Q: What chemical problem does this site pose for a binder?

A: The target, a bacterial integron gene cassette protein, offers a largely helical surface where nonpolar side chains lie beside arginines and lysines. A binder must cover the greasy parts while accommodating the positive charges. All structures and binding effects here are computed, not measured.

Q: The binder is a nanobody, numbered sequentially along its chain.
The target is: MKDLLFVYVDVDDTLVEKTDEGDRPKPAVVRHVCELHKQGALLYCWSTGGEDHARATAQKLGIEGCFAGFLHKPHIFIDDQSAAEWPGFLHVRPDELQTFEDYRREVEKRAE
The starting design, our first incumbent, is: EVQLVESGGGLVQAGGSLRLSCVASGIGANLDMAAWYRQPPGNERDWVATIIYDYTGYADSVKGRFTVSRDNAKNTLYLQMNSLEPEDTATYYCWDIENQIWGQGTLVTVSS

Structure prediction before any mutation:
Amino acid sequence: MKDLLFVYVDVDDTLVEKTDEGDRPKPAVVRHVCELHKQGALLYCWSTGGEDHARATAQKLGIEGCFAGFLHKPHIFIDDQSAAEWPGFLHVRPDELQTFEDYRREVEKRAE
Amino acid sequence: EVQLVESGGGLVQAGGSLRLSCVASGIGANLDMAAWYRQPPGNERDWVATIIYDYTGYADSVKGRFTVSRDNAKNTLYLQMNSLEPEDTATYYCWDIENQIWGQGTLVTVSS
Repeated sequence: MKDLLFVYVDVDDTLVEKTDEGDRPKPAVVRHVCELHKQGALLYCWSTGGEDHARATAQKLGIEGCFAGFLHKPHIFIDDQSAAEWPGFLHVRPDELQTFEDYRREVEKRAE
Repeated sequence: EVQLVESGGGLVQAGGSLRLSCVASGIGANLDMAAWYRQPPGNERDWVATIIYDYTGYADSVKGRFTVSRDNAKNTLYLQMNSLEPEDTATYYCWDIENQIWGQGTLVTVSS
């Protein structure tokens, strides 16, 4: 049985980047989202710009269907642990993408 | 300088089939990251199907009836539409996700 991976994906400077000519897709990240979805990850898209911005961006990119939901990033996160202390938490930068199998291995290692 | 030209639209009876084509041209043109959208008369443009490398995704309303595919040698995106319904009547647009360029559209009319 495969372990389910929950993946939260940022919008600005992750799926797209701002340019003088508007927002441009970051192809490697867009491709990566689709690959993770195909491999069974459960993905959410979130933004400090809010749920509507996240959804509209995903719609414009044609990848809304890769996401289970869209969220505003929290201003306040109430938890007895910080995210860095969560079992299995892994922060991945958009220029340091890894394989689905690498993520599963690293998340499992960090959950121990 | 990248241009998309759709073709294959027309009048078809309900239950029928059509195959739409979208040819990309221009320096650097490719359809590695592309989608089909449609605009029903008097309505907004709706997402239909996406192809990003090996990933394909479909709107719920067309799943099982429509198939998106690509022929890289011809730089052409296809939409095979089967079991057409009057609600599929729309102008169909090809969208180049990477370059954020639309085609001019091809009209599909499904009569009862």

Assuming a mutant with Tyr53→Glu in CDR2 were built, would it bind better?

A: Probably not; it is predicted to fall short. Binder Tyr53 rests against target Arg31. Glutamate could pair with that charge, but the mutant has no reliable pose, leaving the cause unclear.

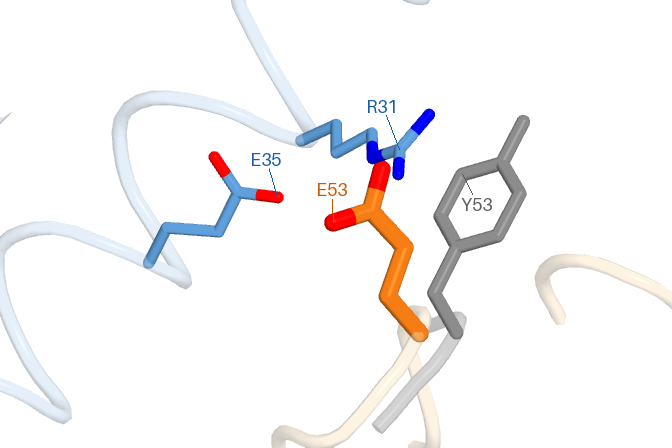
Tyr53→Glu overlaid on the earlier pose near target Arg31 and Glu35, with the old side chain gray, the new orange and target residues blue. Only one of the repeated predictions is pictured each time, with dashes for its possible hydrogen bonds; only those that persist from model to model count as bonds in the text.

Q: Would Asp54→Trp in CDR2 make the complex more or less stable?

A: Less stable, by prediction. Binder Asp54 only grazes target Lys38. Tryptophan trades its charge for bulk, and no dependable pose emerges.

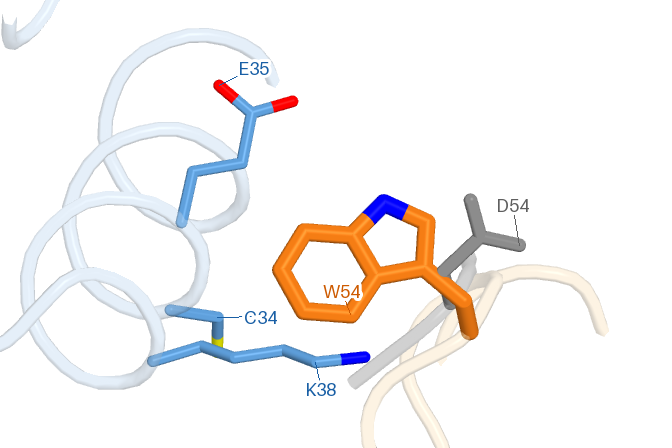
Asp54→Trp near target Cys34, Glu35 and Lys38.

Q: Should Ile97→Met in CDR3 go into affinity maturation?

A: Yes; predicted binding rises greatly, and this becomes the incumbent. Isoleucine lies against target Leu61, whereas methionine reaches Pro25 and Val30. Its flexible, unbranched chain may fit this nonpolar patch better.

Elsewhere, binder Met33 meets target Arg31, Tyr53 hydrogen-bonds to that arginine, and Trp95 settles against target Pro25. The gain comes despite binder Tyr37 and Trp95 losing hydrogen bonds to the backbone of target Gln59 and Lys60.

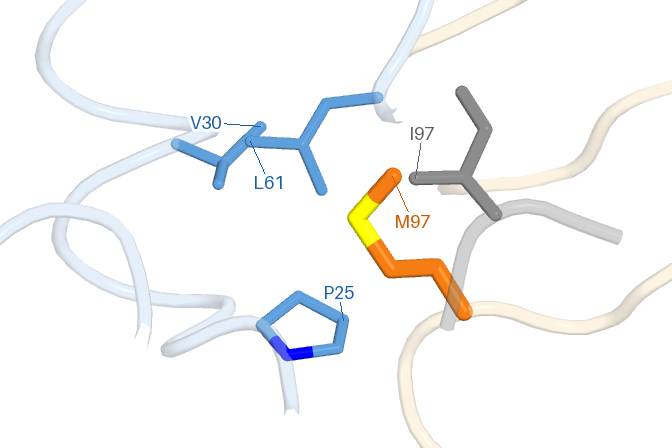
Ile97→Met near target Pro25, Val30 and Leu61.

Q: Is the interaction likely to be reinforced by Gln100→Phe in CDR3?

A: No, it is predicted to stay about the same, so the incumbent keeps glutamine. Both side chains lie against target Arg24 and Pro25, and the ring finds no new partner.

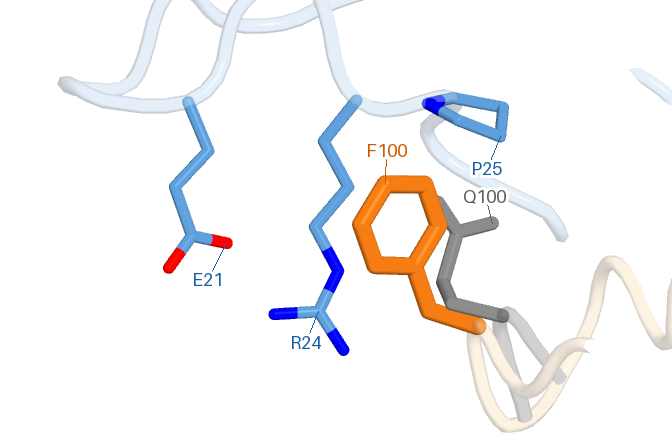
Gln100→Phe near target Glu21, Arg24 and Pro25.

Q: Would a mutant combining Asp54→Trp with Glu98→Leu in CDR3 beat the incumbent?

A: Probably not; it is predicted to fall far short. Binder Asp54 now forms a salt bridge with target Lys38, which tryptophan can only lean against. Leucine makes fuller contact with target Pro27 than glutamate does. Removing two acids near a basic surface may hurt, but their effects cannot be separated.

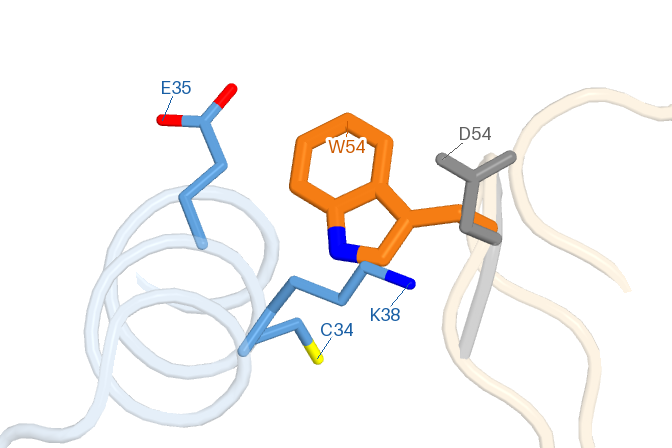
Asp54→Trp near target Cys34, Glu35 and Lys38.

Q: With Thr50→Ile in CDR2 and Met97→Gly, is the complex more or less stable?

A: Much less stable, the prediction says, with no trustworthy pose. Binder Thr50 sits against target Gly62, where isoleucine adds bulk and removes a hydroxyl. Glycine deletes the side chain covering target Pro25 and Val30. Either could contribute.

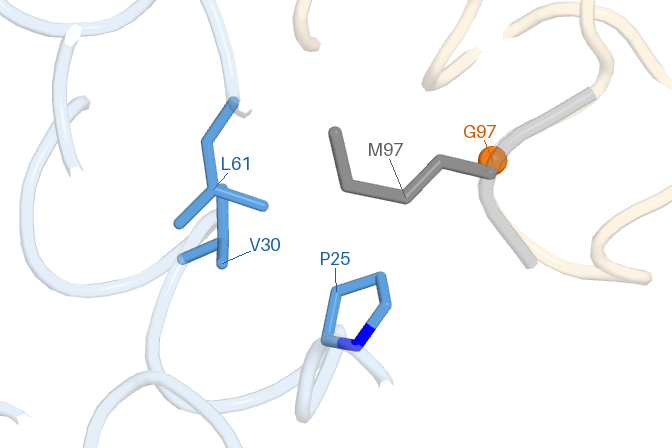
Met97→Gly overlaid on the earlier pose near target Pro25, Val30 and Leu61.

Q: Should Met33→Leu in CDR1, Tyr55→Asp in CDR2 and Met97→Ile go forward together?

A: No; they are predicted to undermine binding severely, and the pose is uncertain. Binder Met33 spans target Pro27, Val30 and Arg31, while Tyr55 covers target Cys34, Ile63 and Cys66. This mutant puts charge by that nonpolar patch, branches position 33 and undoes the favorable change at 97.

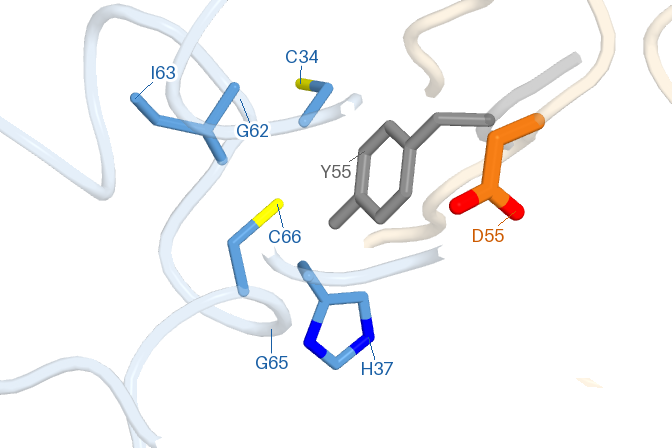
Tyr55→Asp overlaid on the earlier pose near target Cys34, Ile63 and Cys66.

Q: Are Thr50→Val and Asp54→Arg likely to reinforce the interaction?

A: No, the prediction is far weaker binding, without a credible pose. Valine keeps threonine's shape beside target Gly62 but lacks its hydroxyl. Arginine replaces the acid paired with target Lys38, so repulsion is plausible, though unproven.

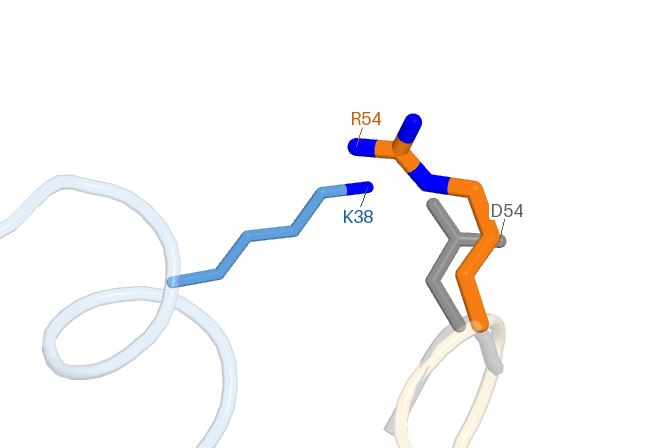
Asp54→Arg overlaid on the earlier pose near target Lys38.

Q: Would a mutant carrying Ile52→Leu in CDR2, Asp54→Glu and Glu98→Asp outdo the incumbent?

A: Probably not; its computed binding is far worse. In the incumbent, these positions meet target Cys34, Lys38 and, faintly, Pro27. Each swap preserves chemical class, yet no convincing pose remains, suggesting that shape and reach matter too.

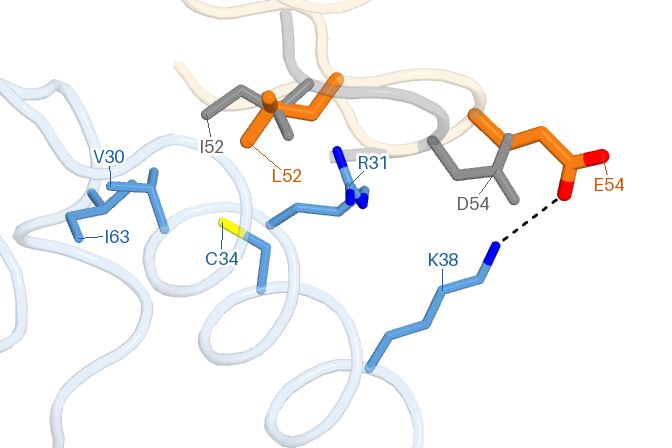
Ile52→Leu and Asp54→Glu near target Val30, Cys34 and Lys38.

Q: What would Tyr55→Pro do to the stability of the complex?

A: It is expected to fall sharply. Proline removes the ring covering target Cys34, Ile63 and Cys66, and it restricts the backbone. That restriction may distort CDR2, but no pose is reliable enough to tell.

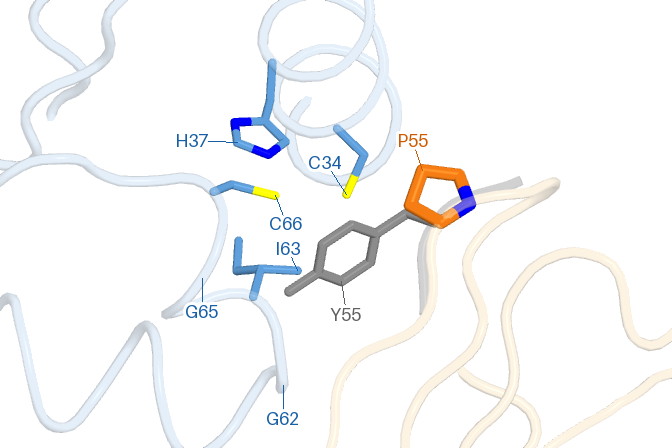
Tyr55→Pro overlaid on the earlier pose near target Cys34, Ile63 and Cys66.

Q: Do Asp54→Asn and Tyr55→Ile belong in affinity maturation?

A: No; predicted binding suffers badly, and the placement is uncertain. Asparagine neutralizes the partner of target Lys38. Isoleucine offers the target's cysteines a nonpolar group, but its branching next to the backbone may suit this loop poorly.

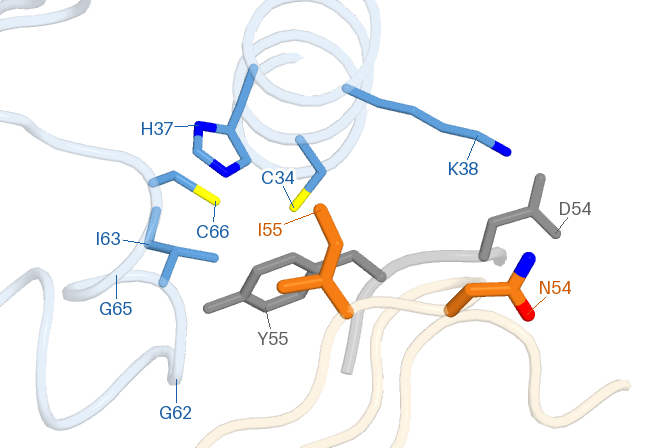
Tyr55→Ile and Asp54→Asn near target Cys34, Lys38 and Cys66.

Q: Would Met33→Leu, Ile52→Arg and Glu98→Leu reinforce the interaction?

A: No, they are predicted to weaken it greatly, leaving no dependable pose. Arginine replaces a nonpolar contact with target Cys34, while both leucines alter side chains near target Pro27. The more positive binder may be unwelcome here, but no single mutation can be blamed.

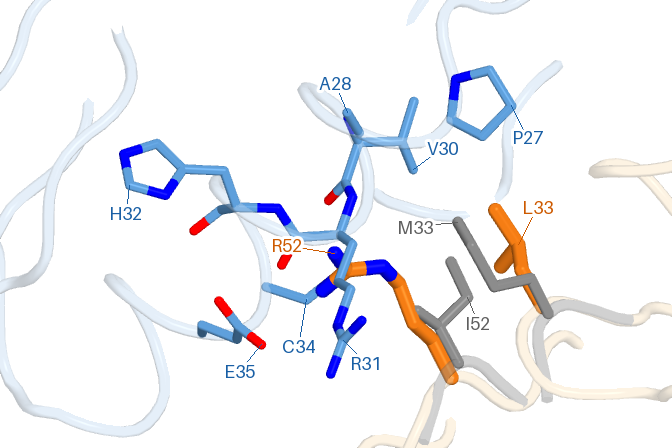
Ile52→Arg and Met33→Leu overlaid on the earlier pose near target Pro27, Arg31 and Cys34.

Q: Would a mutant with Ile52→Val, Tyr53→Glu and Gln100→Phe beat the incumbent?

A: Most likely, yes; predicted binding improves, and all three are carried forward. The smaller valine still touches target Cys34, and phenylalanine stays against target Arg24 and Pro25. Glu53 replaces tyrosine's hydrogen bond to target Arg31 with a salt bridge. Binder Glu98 also pairs with that arginine, while Met97 loses target Val30.

Singly, in earlier backgrounds, Tyr53→Glu is unfavorable and Gln100→Phe neutral, so context seems to matter and the credit belongs to the set.

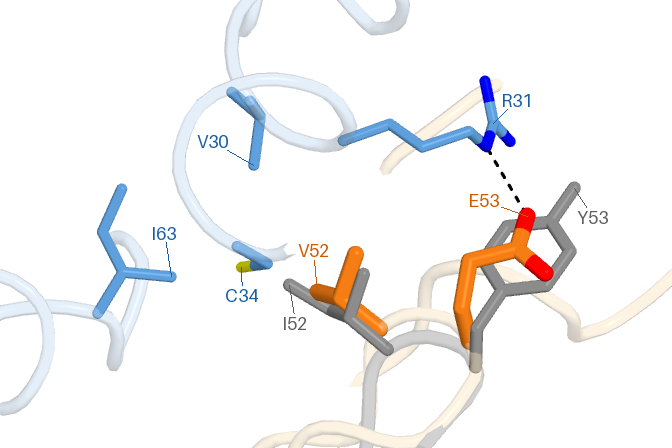
Ile52→Val and Tyr53→Glu near target Val30, Arg31, Cys34 and Ile63.

Q: Would Val52→Phe leave the complex more or less stable?

A: Less stable, as modelled. The ring extends beyond target Cys34 to Val30, Arg31 and Ile63, and binder Thr50 gains target Lys60. However, binder Asp54 loses its salt bridge to target Lys38. The extra bulk may displace the loop despite touching more surface.

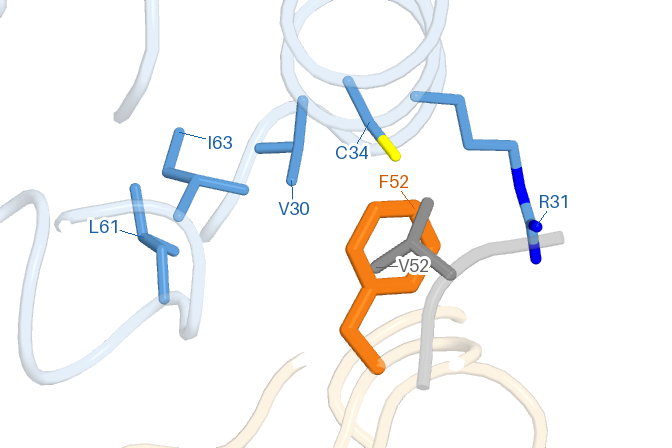
Val52→Phe near target Val30, Arg31, Cys34, Leu61 and Ile63.

Q: Should Asp32→Gly in CDR1 and Glu53→Ala be taken forward?

A: No; they are expected to undermine binding. Binder Asp32 brushes target Arg31 and Glu53 forms a salt bridge with it, whereas neither replacement keeps a lasting target contact. This suggests that acids are useful around that arginine.

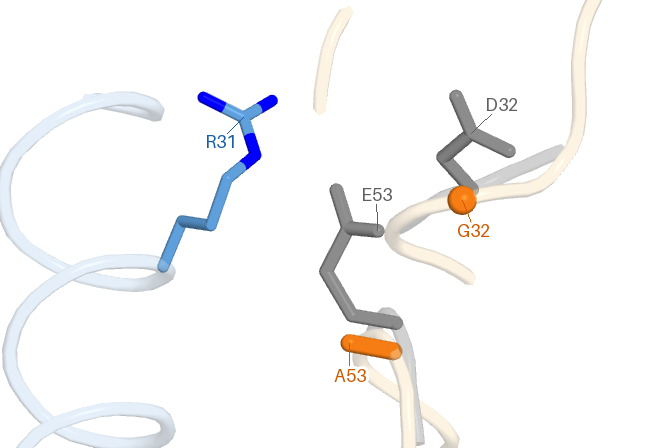
Glu53→Ala and Asp32→Gly near target Arg31.

Q: Is Tyr55→Arg likely to reinforce the interaction?

A: No, predicted binding is about unchanged, and the incumbent stands. Tyrosine lies against target Cys34, His37, Ile63 and Cys66. Arginine keeps Cys66 and hydrogen-bonds to His37 and the backbone of Gly65. Binder Thr50 gains target Lys60 and Glu53 gains target Cys34, but Asp54 loses its salt bridge. These changes seem to cancel.

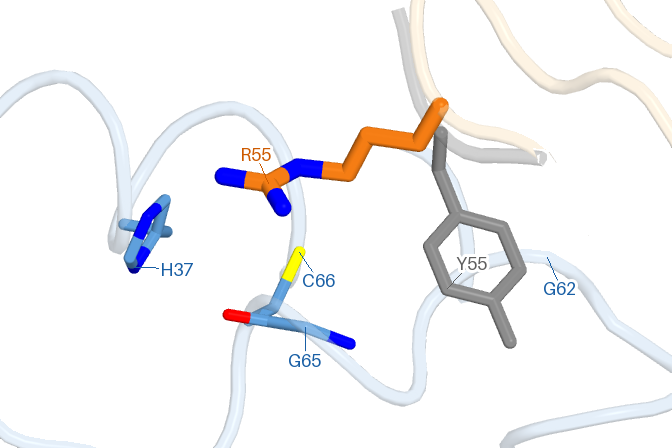
Tyr55→Arg near target His37, Gly65 and Cys66, with the old binder overlaid on the new pose.

Q: Would a mutant with Asp54→Gly and Tyr55→Gly bind better than the incumbent?

A: Most likely, yes; it is predicted to improve and becomes the incumbent. The salt bridge to target Lys38 and the tyrosine's contacts disappear. Gly54 merely skims target Cys34, Gly62 and Cys66, and Gly55 skims Gly62. Binder Val52 gains target Gly62, while Glu53 loses its pairing with target Arg31.

These contacts do not explain the gain. Perhaps two glycines let CDR2 adopt a shape that side chains obstruct.

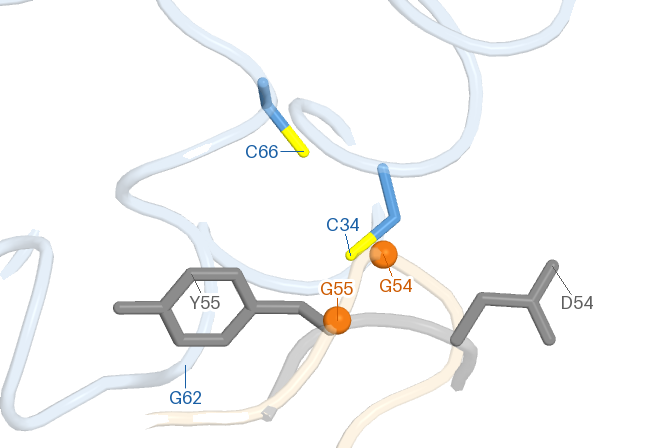
Tyr55→Gly and Asp54→Gly near target Cys34, Gly62 and Cys66, with the old binder overlaid on the new pose.

Q: Would Gly55→Ala make the complex more or less stable?

A: Far less stable by prediction, with no reliable pose. Binder Gly55 only brushes target Gly62, and alanine adds just a methyl. Since tyrosine and arginine fit in the earlier loop, the glycine-rich version may have its own tight spacing or backbone angles.

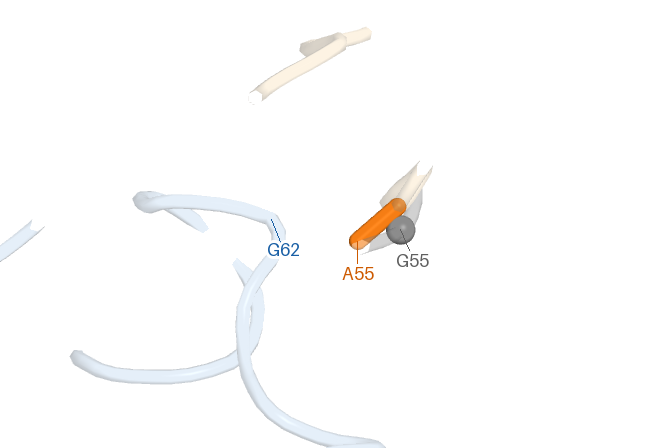
Gly55→Ala overlaid on the earlier pose near target Gly62.

Q: Which design comes out best overall?

A: The one carrying Ile52→Val, Tyr53→Glu, Asp54→Gly, Tyr55→Gly, Ile97→Met and Gln100→Phe. It is predicted to bind far better than the start, with a confidently modelled interface.

Its sequence is: EVQLVESGGGLVQAGGSLRLSCVASGIGANLDMAAWYRQPPGNERDWVATIVEGGTGYADSVKGRFTVSRDNAKNTLYLQMNSLEPEDTATYYCWDMENFIWGQGTLVTVSS

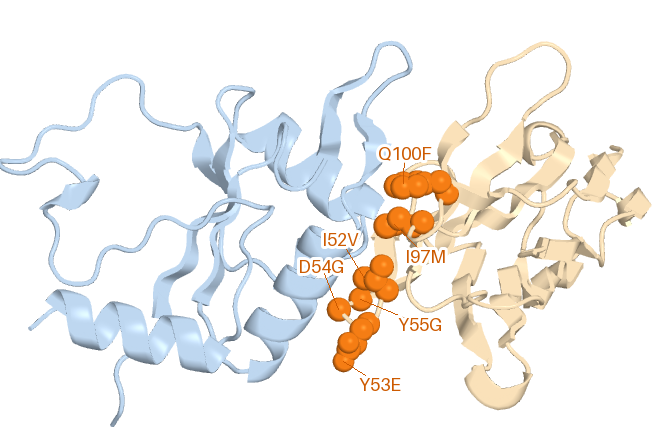
The final complex, with the target pale blue, the binder pale orange and side chains that differ from the start as orange spheres.

Q: What does this target want from a binder?

A: The predictions favor nonpolar cover for the target's prolines and their neighbors. Binder Met97, the clearest single gain, ends up against target Pro25 and Leu61. Met33 covers target Pro27, Val30 and Arg31, Trp95 meets target Pro25, and Phe100 meets target Arg24 and Pro27.

They also favor acids facing the positive charges: binder Asp32 and Glu98 pair with target Arg31, and Glu53 now pairs with target Lys38.

In CDR2, they favor a compact Val52 against target Cys34 and Gly62, with glycines together at 54 and 55. Binder Thr50 hydrogen-bonds to the backbone of target Lys60, while Trp47 and Tyr58 engage target Gln59.

They disfavor bulky rings at binder positions 52 and 54, proline at 55, and even alanine there beside Gly54. Combinations that strip the acids around target Arg31, replace Thr50 or Met33, or put arginine at 52 or 54 also fare poorly, though individual blame remains uncertain.